# Fitting a nanobody to a bacterial cadherin-like domain

This site poses a problem of mixed chemistry. Its short strands and loops place leucine, valine, proline and tyrosine beside charged aspartates and small hydroxyl groups, so a binder must cover oily surface without depriving polar groups of partners. The target is a dystroglycan-type cadherin-like domain-containing protein from Criblamydia sequanensis, and the binder is a nanobody. The structures here are models, and every effect on binding is a prediction drawn from them.

Target sequence: MTFPCPAPTSTPIPDLVLPSLGGDPYTYDVSSSFTSPCGQPITFSAVGLPPGSSINPATGLISGTANGSQIWNVTVTATTICGQTSQSFTMDFSSD

Starting nanobody: QVQLQESGGGLVQPGGSLRLSCAASGRTFSDDWASWFRQAPGKEREFVATANWNGERTFYADSVQGRFTVSRDNAKNTVYLQMNSLKPEDTAVYYCAILVLESDGKYRLYWGQGTQVTVSS

Structure prediction before any mutation:
């Protein structure tokens, strides 16, 4: 008998609002929005990140610099051997 | 209104230690991230360390891993950076920043004014 392993679960990722001053670094950990029900390791990926920003696939830490006065629509995907789930949020660099 | 004040900077010899403090006011923190950044003369401000409100998740820049420790005293709304084995390249203005989850459900970043750390013989 095999037991199904559920895909990761997620909660909404809060939107991020940063000053539009160029060159300021930032970090944002999104891993707390995702749970691996069977304890399997999560691999994180993201699309729509600001240029020069990246996500650490093992930790879910996003890092980069807050450049330009723009709103970025970001989708993060958490993947395990059991499946995947995604959450979208915004990085709003237009507030200053 | 969230306000941050750094303290504890100063002149120290190589190999020495300092503890920086960042006192926060304007709210009780529970779902935030406290971070330290630094800026050396002529360089961009760079990430040093960050911790979530309960300290379970911490991240450090490679250049300070093993030498610096971030911690928090939530009863005093204060975050600390313990800096050990200091080197001349650690010379910079150190800024505390707090990523605050506000009532509209969004994270916003607040900066302190900075405190100077100088490592020189």
């Amino acid at each position: 008998m095999t037991f199904p392993c559920p895909a990761p679960t997620s909660t909404p990722i809060p939107d991020l609002v940063l000053p539009s001053l160029g060159g300021d670094p930032y970090t944002y950990d999104v891993s707390s929005s995702f749970t691996s029900p069977c304890g399997q390791p999560i691999t994180f990926s993201a699309v729509g990140l600001p240029p020069g920003s990246s996500i650490n696939p093992a930790t879910g830490l996003i890092s980069g610099t807050a450049n330009g006065s723009q709103i970025w629509n970001v989708t993060v995907t958490a993947t395990t051997i059991c499946g995947q789930t995604s959450q979208s949020f915004t990085m709003d660099f237009s507030s200053d | 209104q969230v306000q941050l004040q750094e303290s504890g900077g100063g002149l120290v010899q190589p190999g020495g230690s300092l503890r920086l403090s960042c006192a926060a006011s304007g709210r009780t923190f529970s779902d935030d991230w406290a971070s330290w950044f630094r800026q050396a003369p002529g360089k961009e401000r760079e990430f040093v360390a960050t911790a979530n409100w309960n300290g379970e998740r911490t991240f450090y820049a490679d250049s300070v891993q093993g030498r610096f420790t971030v911690s928090r005293d939530n009863a005093k709304n204060t975050v600390y950076l313990q800096m050990n084995s200091l080197k001349p390249e650690d010379t910079a203005v150190y800024y505390c920043a707090i990523l605050v989850l506000e009532s509209d459900g969004k994270y916003r970043l607040y900066w302190g004014q900075g405190t100077q750390v100088t490592v020189s013989s």

Residues are numbered sequentially along each chain, with no antibody numbering scheme. All mutations are in the nanobody. Each candidate is made from, and compared with, the best design so far, called the reference.

## 1. R to T at position 57

R57, in CDR2, forms a salt bridge with target D29 and hydrogen bonds with target S31 and the T59 backbone. What happens when threonine replaces it?

Result: The candidate is predicted to bind worse and is set aside. It cannot be placed reliably on the target, but short, neutral threonine probably lacks the reach and charge for arginine's interactions.

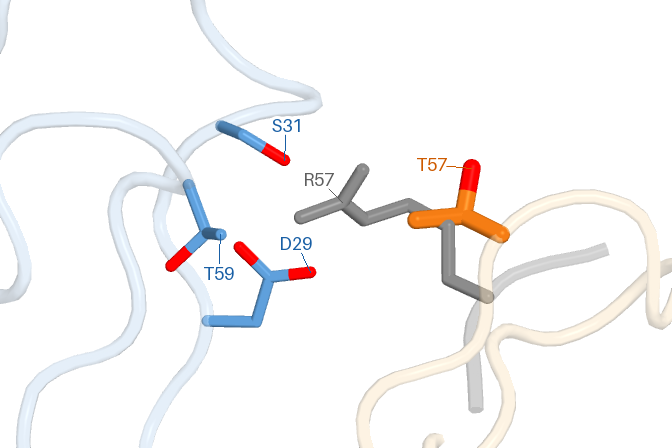
R to T at position 57 beside target D29, S31 and T59, with the old side chain gray, the new one orange and target residues blue. The close-ups each come from a single predicted structure, whose polar contacts are dashed; the description keeps to bonds found in a majority of the models.

## 2. Y to M at position 107

Y107, in CDR3, rests against target P14, L16 and Y28, while its backbone hydrogen-bonds to the backbone of target D15 and V17. How does methionine compare?

Result: The mutation is predicted to improve binding, and M107 enters the reference. It keeps all these contacts, although binder K106 loses touch with target D15. A flexible, unbranched chain may fit this hydrophobic patch more comfortably than a ring.

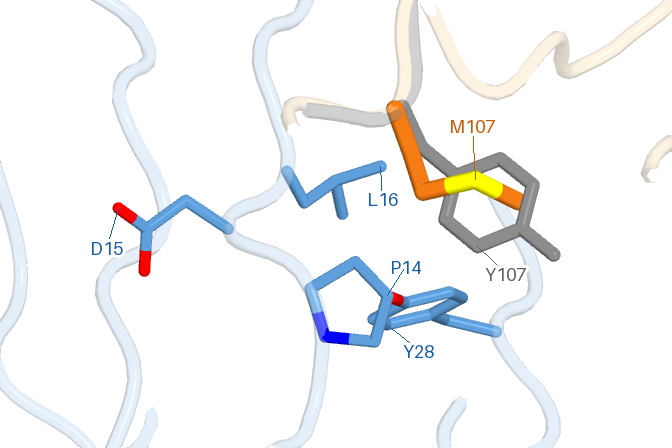
Y to M at position 107, with target P14, D15, L16 and Y28.

## 3. R to Q at position 57

R57 links target D29, S31 and T59. How does glutamine, polar and longer than threonine, fare here?

Result: This candidate is predicted to bind far worse, so R57 stays. Its binding geometry is uncertain. An amide can make hydrogen bonds but no salt bridge, which may be part of the cost.

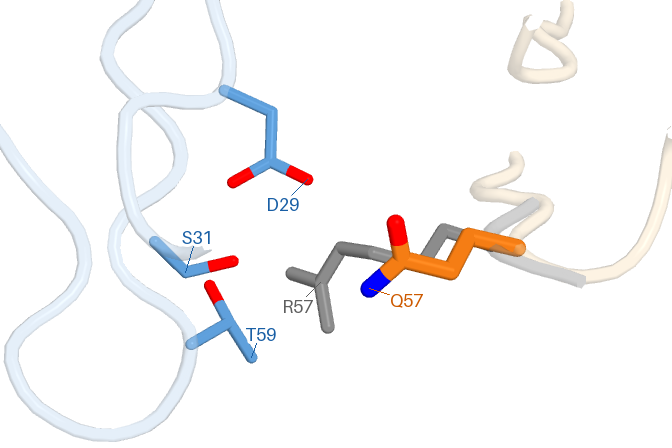
R to Q at position 57, with the variant laid onto the earlier design's pose beside target D29, S31 and T59.

## 4. G to L at position 105

G105, in CDR3, only grazes target P14 and D15. What does adding a leucine side chain do?

Result: It is predicted to impair binding and is not kept. No dependable model of the complex emerges, so the cause is unclear, though the loop may accommodate bulk poorly here.

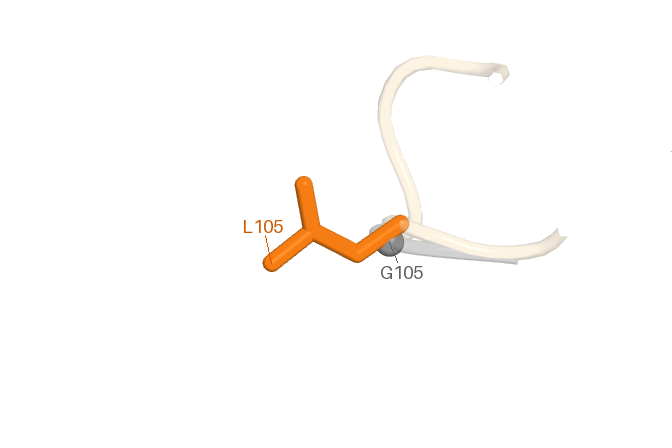
G to L at position 105, with no target residue close enough to be drawn.

## 5. K to M at position 106 and R to N at position 108

Binder K106 and R108 both lie against target V17. What follows when both become neutral?

Result: The pair is predicted to impair binding severely and is dropped. The model gives no trustworthy placement. Losing positive charge may be unfavorable against an acidic target, but neither mutation can be blamed individually.

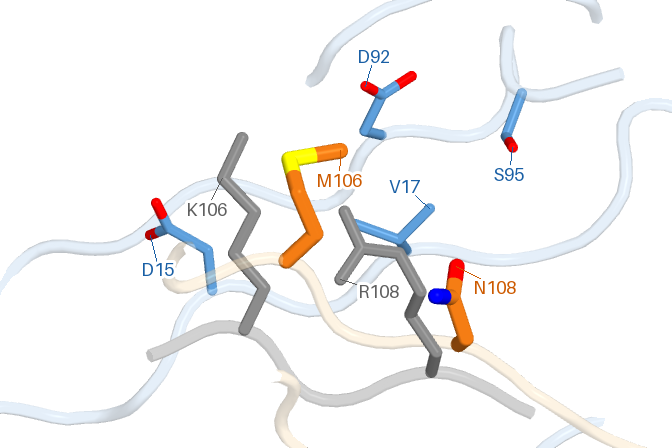
K to M at position 106 and R to N at position 108, with the variant laid onto the earlier design's pose near target D15, V17, D92 and S95.

## 6. M to L at position 107

M107 covers target P14, L16 and Y28 and pairs its backbone with target D15 and V17. How does leucine, of similar size, compare?

Result: The candidate is predicted to bind far worse, and M107 remains. Its contacts cannot be assigned with confidence. Since tyrosine and methionine both fit, shape probably matters more than hydrophobicity alone, and leucine's forked end may sit awkwardly.

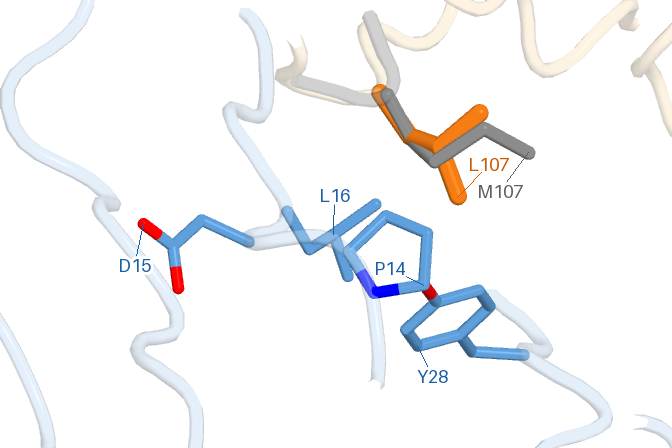
M to L at position 107, with target P14, D15, L16 and Y28.

## 7. R to K at position 57

R57 pairs its charge with target D29 and hydrogen-bonds to target S31 and T59. What is the effect of lysine, which is also positive?

Result: Lysine is predicted to impair binding, leaving the reference unchanged. The pose is unresolved, but charge alone appears insufficient. Arginine's broad guanidinium group can donate hydrogen bonds to partners that lysine's compact amine may not span.

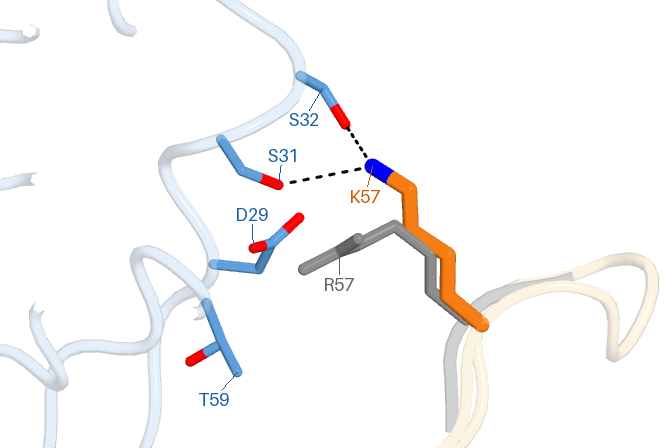
R to K at position 57, with target D29, S31, S32 and T59.

## 8. L to Q at position 109

L109, in CDR3, makes hydrophobic contact with target L18. What happens with a polar glutamine?

Result: The candidate is predicted to bind better and becomes the reference. Q109 still touches L18 and adds a hydrogen bond to the target P25 backbone. Binder W111 now hydrogen-bonds to target D24 and rests on P25, while binder K106 gains a salt bridge with target D15. Glutamine seems suited to a spot where oily surface borders exposed backbone.

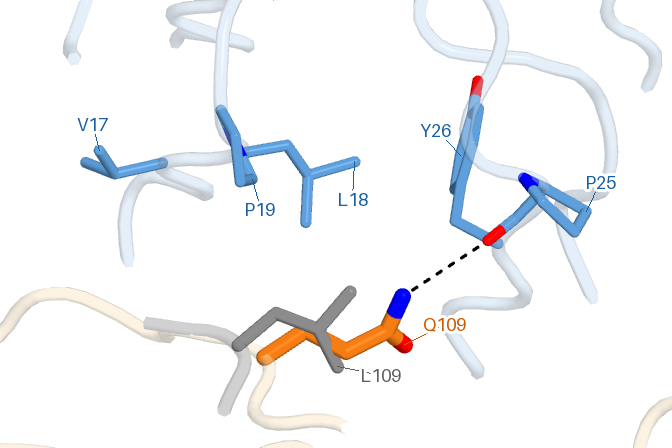
L to Q at position 109, with target V17, L18, P19, P25 and Y26.

## 9. G to K at position 55 and S to A at position 103

Neither G55 in CDR2 nor S103 in CDR3 has a persistent target contact. What comes of changing both?

Result: Together they are predicted to improve binding, and both are carried forward. K55 reaches target S32, A103 makes no lasting contact, and binder L99 loses target L16. Lysine's reach and charge could help, as could an effect of alanine on the loop, but their contributions cannot be separated.

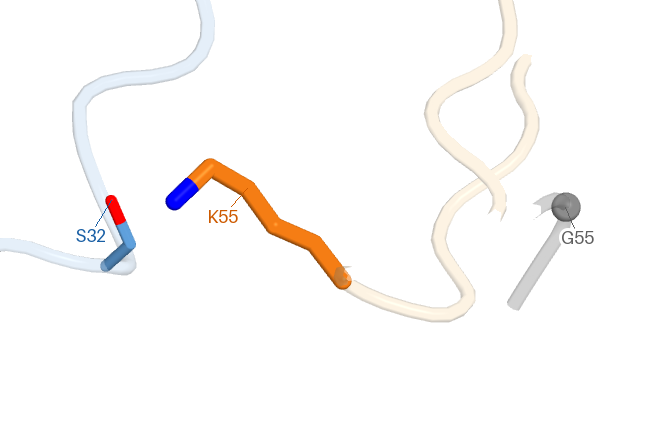
G to K at position 55 near target S32, with the old binder laid onto the new pose.

## 10. T to N at position 50

T50, in CDR2, brushes target T27. How does asparagine behave there?

Result: The candidate is predicted to bind worse and is discarded, even though N50 forms a hydrogen bond with T27. The contacts do not explain the loss. Possibly the bond fails to repay the cost of removing water from the amide.

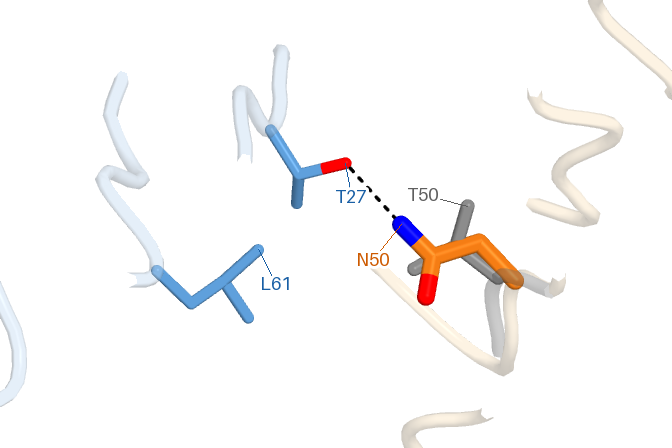
T to N at position 50, with target T27 and L61.

## 11. G to N at position 105

G105 has only glancing contact with target P14 and D15. What does a small polar side chain do here?

Result: Asparagine is predicted to impair binding, so glycine stays. N105 touches the same residues just as lightly, offering no evident reason for the decline.

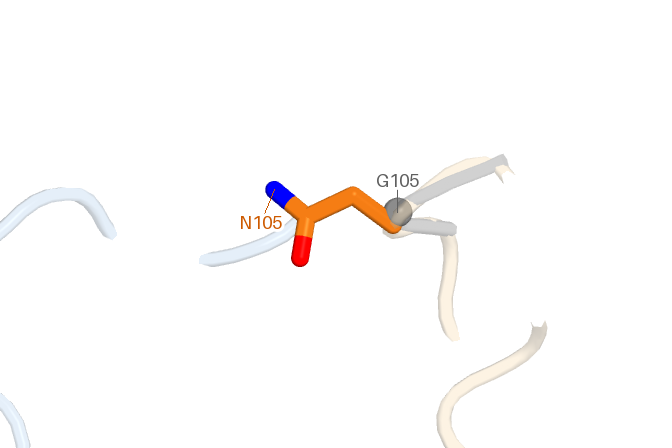
G to N at position 105, with no target residue near enough to show.

## 12. L to R at position 101

L101, in CDR3, sits against target P14. How does a long, charged arginine compare?

Result: This candidate is predicted to bind far better and is the new reference. R101 still lies on P14, and the salt bridge from binder K106 to target D15 disappears, so direct contacts do not account for the gain. Arginine's hydrocarbon stem may preserve the packing while its charge is attracted to the acidic target more broadly.

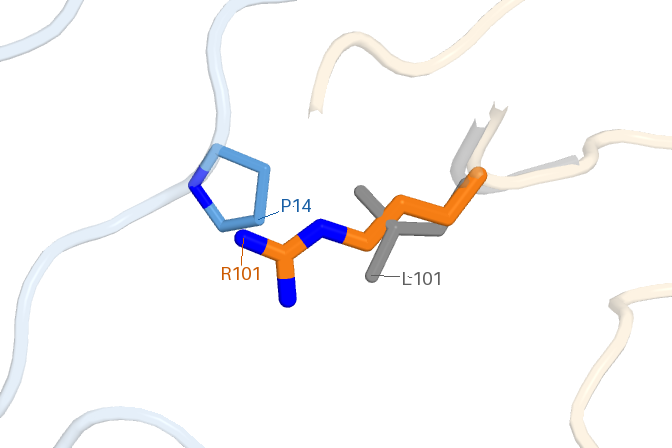
L to R at position 101, with target P14.

## 13. R to P at position 57

R57 now packs against target D29 as well as making its salt bridge and its hydrogen bonds to target S31 and T59. What does proline do in its place?

Result: The mutation is predicted to impair binding greatly and is rejected. P57 holds no stable target contact, and binder K55 leaves target S32, although binder L99 regains target L16. Proline has neither charge nor a hydrogen-bond donor, which probably explains the loss.

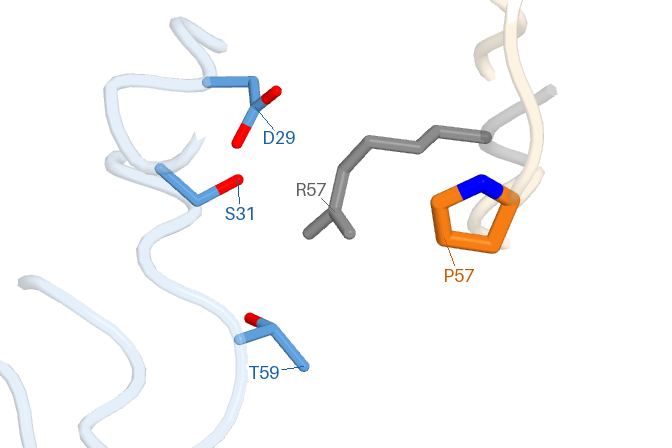
R to P at position 57, with target D29, S31 and T59.

## 14. L to Y at position 99 and G to Y at position 105

In CDR3, L99 touches target Y28, and G105 skims target P14. What is the effect of tyrosine at both positions?

Result: The candidate is predicted to bind far worse, and neither mutation is kept. Y99 meets target L16 and hydrogen-bonds to the T27 backbone, while Y105 only grazes target P14 and D15. Binder S35 gains a hydrogen bond to T27, W33 shifts from target D29 to Y28, and R57 stops packing against D29. Added bulk may disturb the fit, though either tyrosine could be responsible.

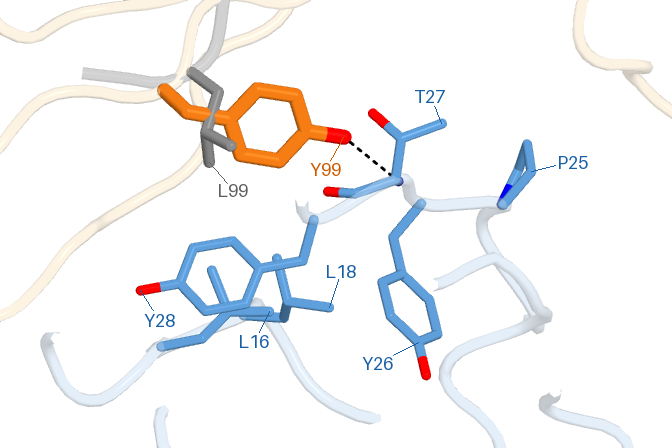
L to Y at position 99, with target L16, L18, P25, Y26, T27 and Y28.

## 15. G to D at position 105 and R to K at position 108

Binder G105 lightly touches target P14, and R108 lightly touches target V17. How do aspartate and lysine fare together?

Result: They are predicted to impair binding and are left behind. K108 settles against V17 and binder K106 recovers its salt bridge with target D15, but Q109 loses target L18. D105 only brushes P14 and D15. Repulsion between the aspartates is plausible, although the pairing leaves the cause open.

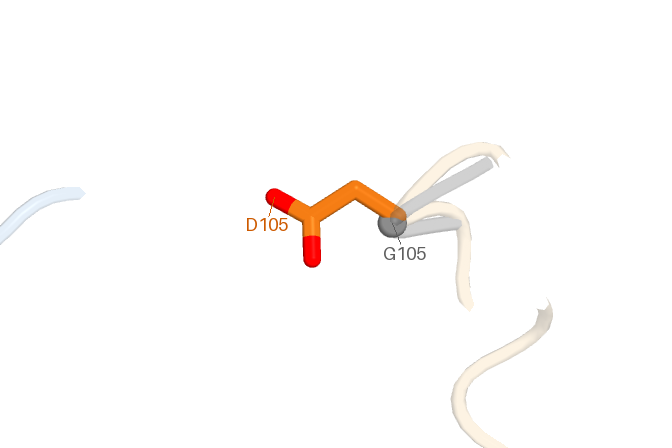
G to D at position 105, with no target residue within drawing distance.

## 16. G to N at position 105

The reference has gained R101 since candidate 11, and G105 now grazes only target P14. What does asparagine do in this setting?

Result: The candidate is predicted to bind about as well as the reference, which is retained. N105 again makes marginal contact with target P14 and D15. The earlier penalty is absent, suggesting that this mutation's effect depends on the surrounding loop.

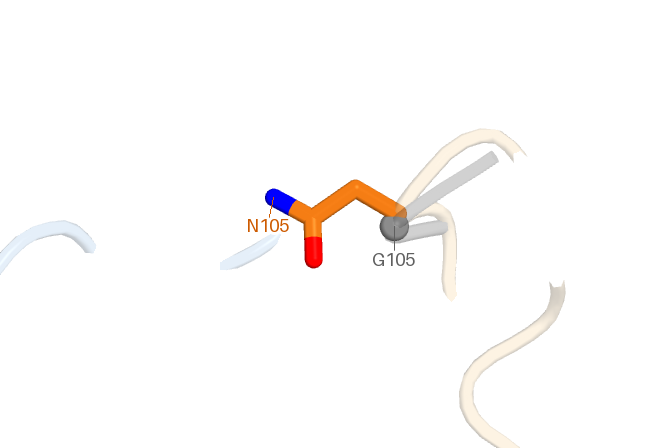
G to N at position 105, with no target residue close enough to appear.

## 17. S to E at position 35 and R to Q at position 57

S35, in CDR1, just reaches target T27, while R57 engages target D29, S31 and T59. What happens when both change?

Result: This candidate is predicted to bind far worse and is not adopted. E35 still only brushes T27, and Q57 keeps just the hydrogen bond to S31. Binder K55 loses target S32, and Q109 and W111 lose their hydrogen bonds to the target. Candidate 3 suggests that Q57 could suffice for the decline, so E35's role is unknown.

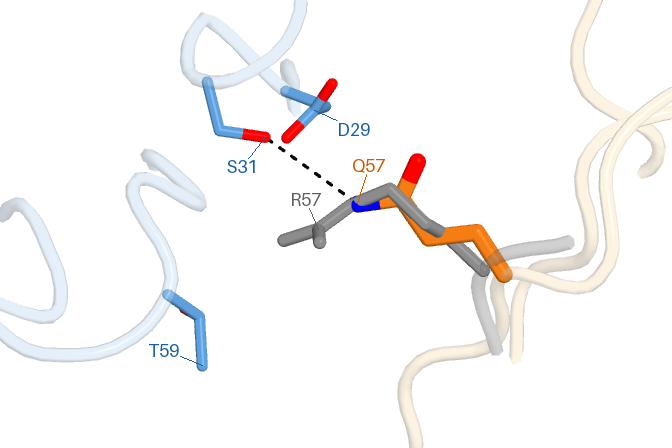
R to Q at position 57, with target D29, S31 and T59.

## 18. F to Y at position 59

F59, in CDR2, lies across target D29, T59 and L61. What does adding a hydroxyl to its ring do?

Result: Predicted binding is essentially unchanged, and F59 stays. The binder's Y59 keeps the packing and hydrogen-bonds to D29, but R57 loses its packing on D29 and its bond to the target T59 backbone. Gain and loss may cancel.

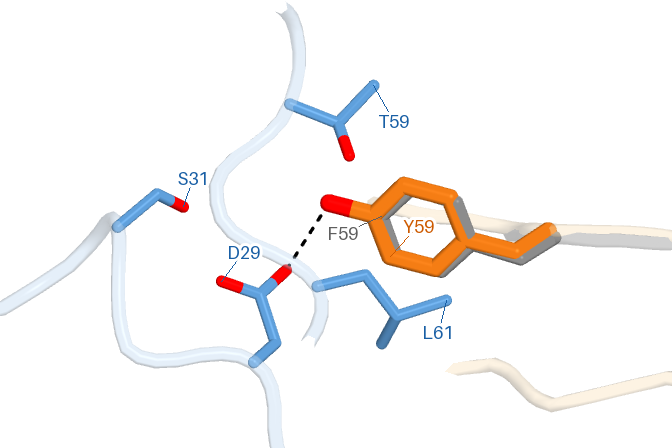
F to Y at position 59, with target D29, S31, T59 and L61.

## The best design

Candidate 12 is the best overall. It carries K55, R101, A103, M107 and Q109, has a confidently modeled interface, and is predicted to bind far better than the starting nanobody.

Final sequence: QVQLQESGGGLVQPGGSLRLSCAASGRTFSDDWASWFRQAPGKEREFVATANWNKERTFYADSVQGRFTVSRDNAKNTVYLQMNSLKPEDTAVYYCAILVREADGKMRQYWGQGTQVTVSS

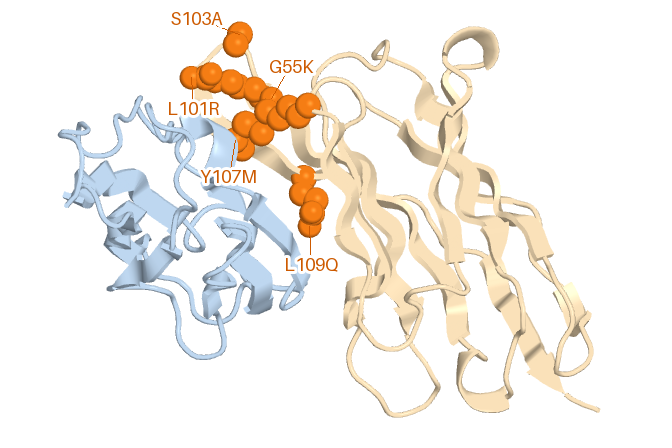
The final complex, with the target pale blue, the binder pale orange and side chains that differ from the start as orange spheres.

## What this target wants from a binder

The predictions favor arginine at binder position 57, linking target D29, S31 and T59, with an aromatic ring, F or Y, at position 59. In CDR3 they favor methionine at 107 against target P14, L16 and Y28, with its backbone paired to D15 and V17. Arginine is preferred at 101 beside target P14, and glutamine at 109, where it touches target L18 and bonds to the P25 backbone. K55 and A103 are supported only as a pair.

Binder W33, F37, R45, F47 and W111 cover the target stretch from D24 to D29 in the models, though none is tested by mutation.

The predictions argue against replacing R57, even with lysine, and against leucine at 107, asparagine at 50, neutralizing 106 and 108 together, or tyrosines at both 99 and 105. No candidate that replaces G105 improves on its reference. Overall, they favor well-fitted packing and selectively placed positive charge, and an extra hydrogen bond or salt bridge does not by itself ensure better predicted binding.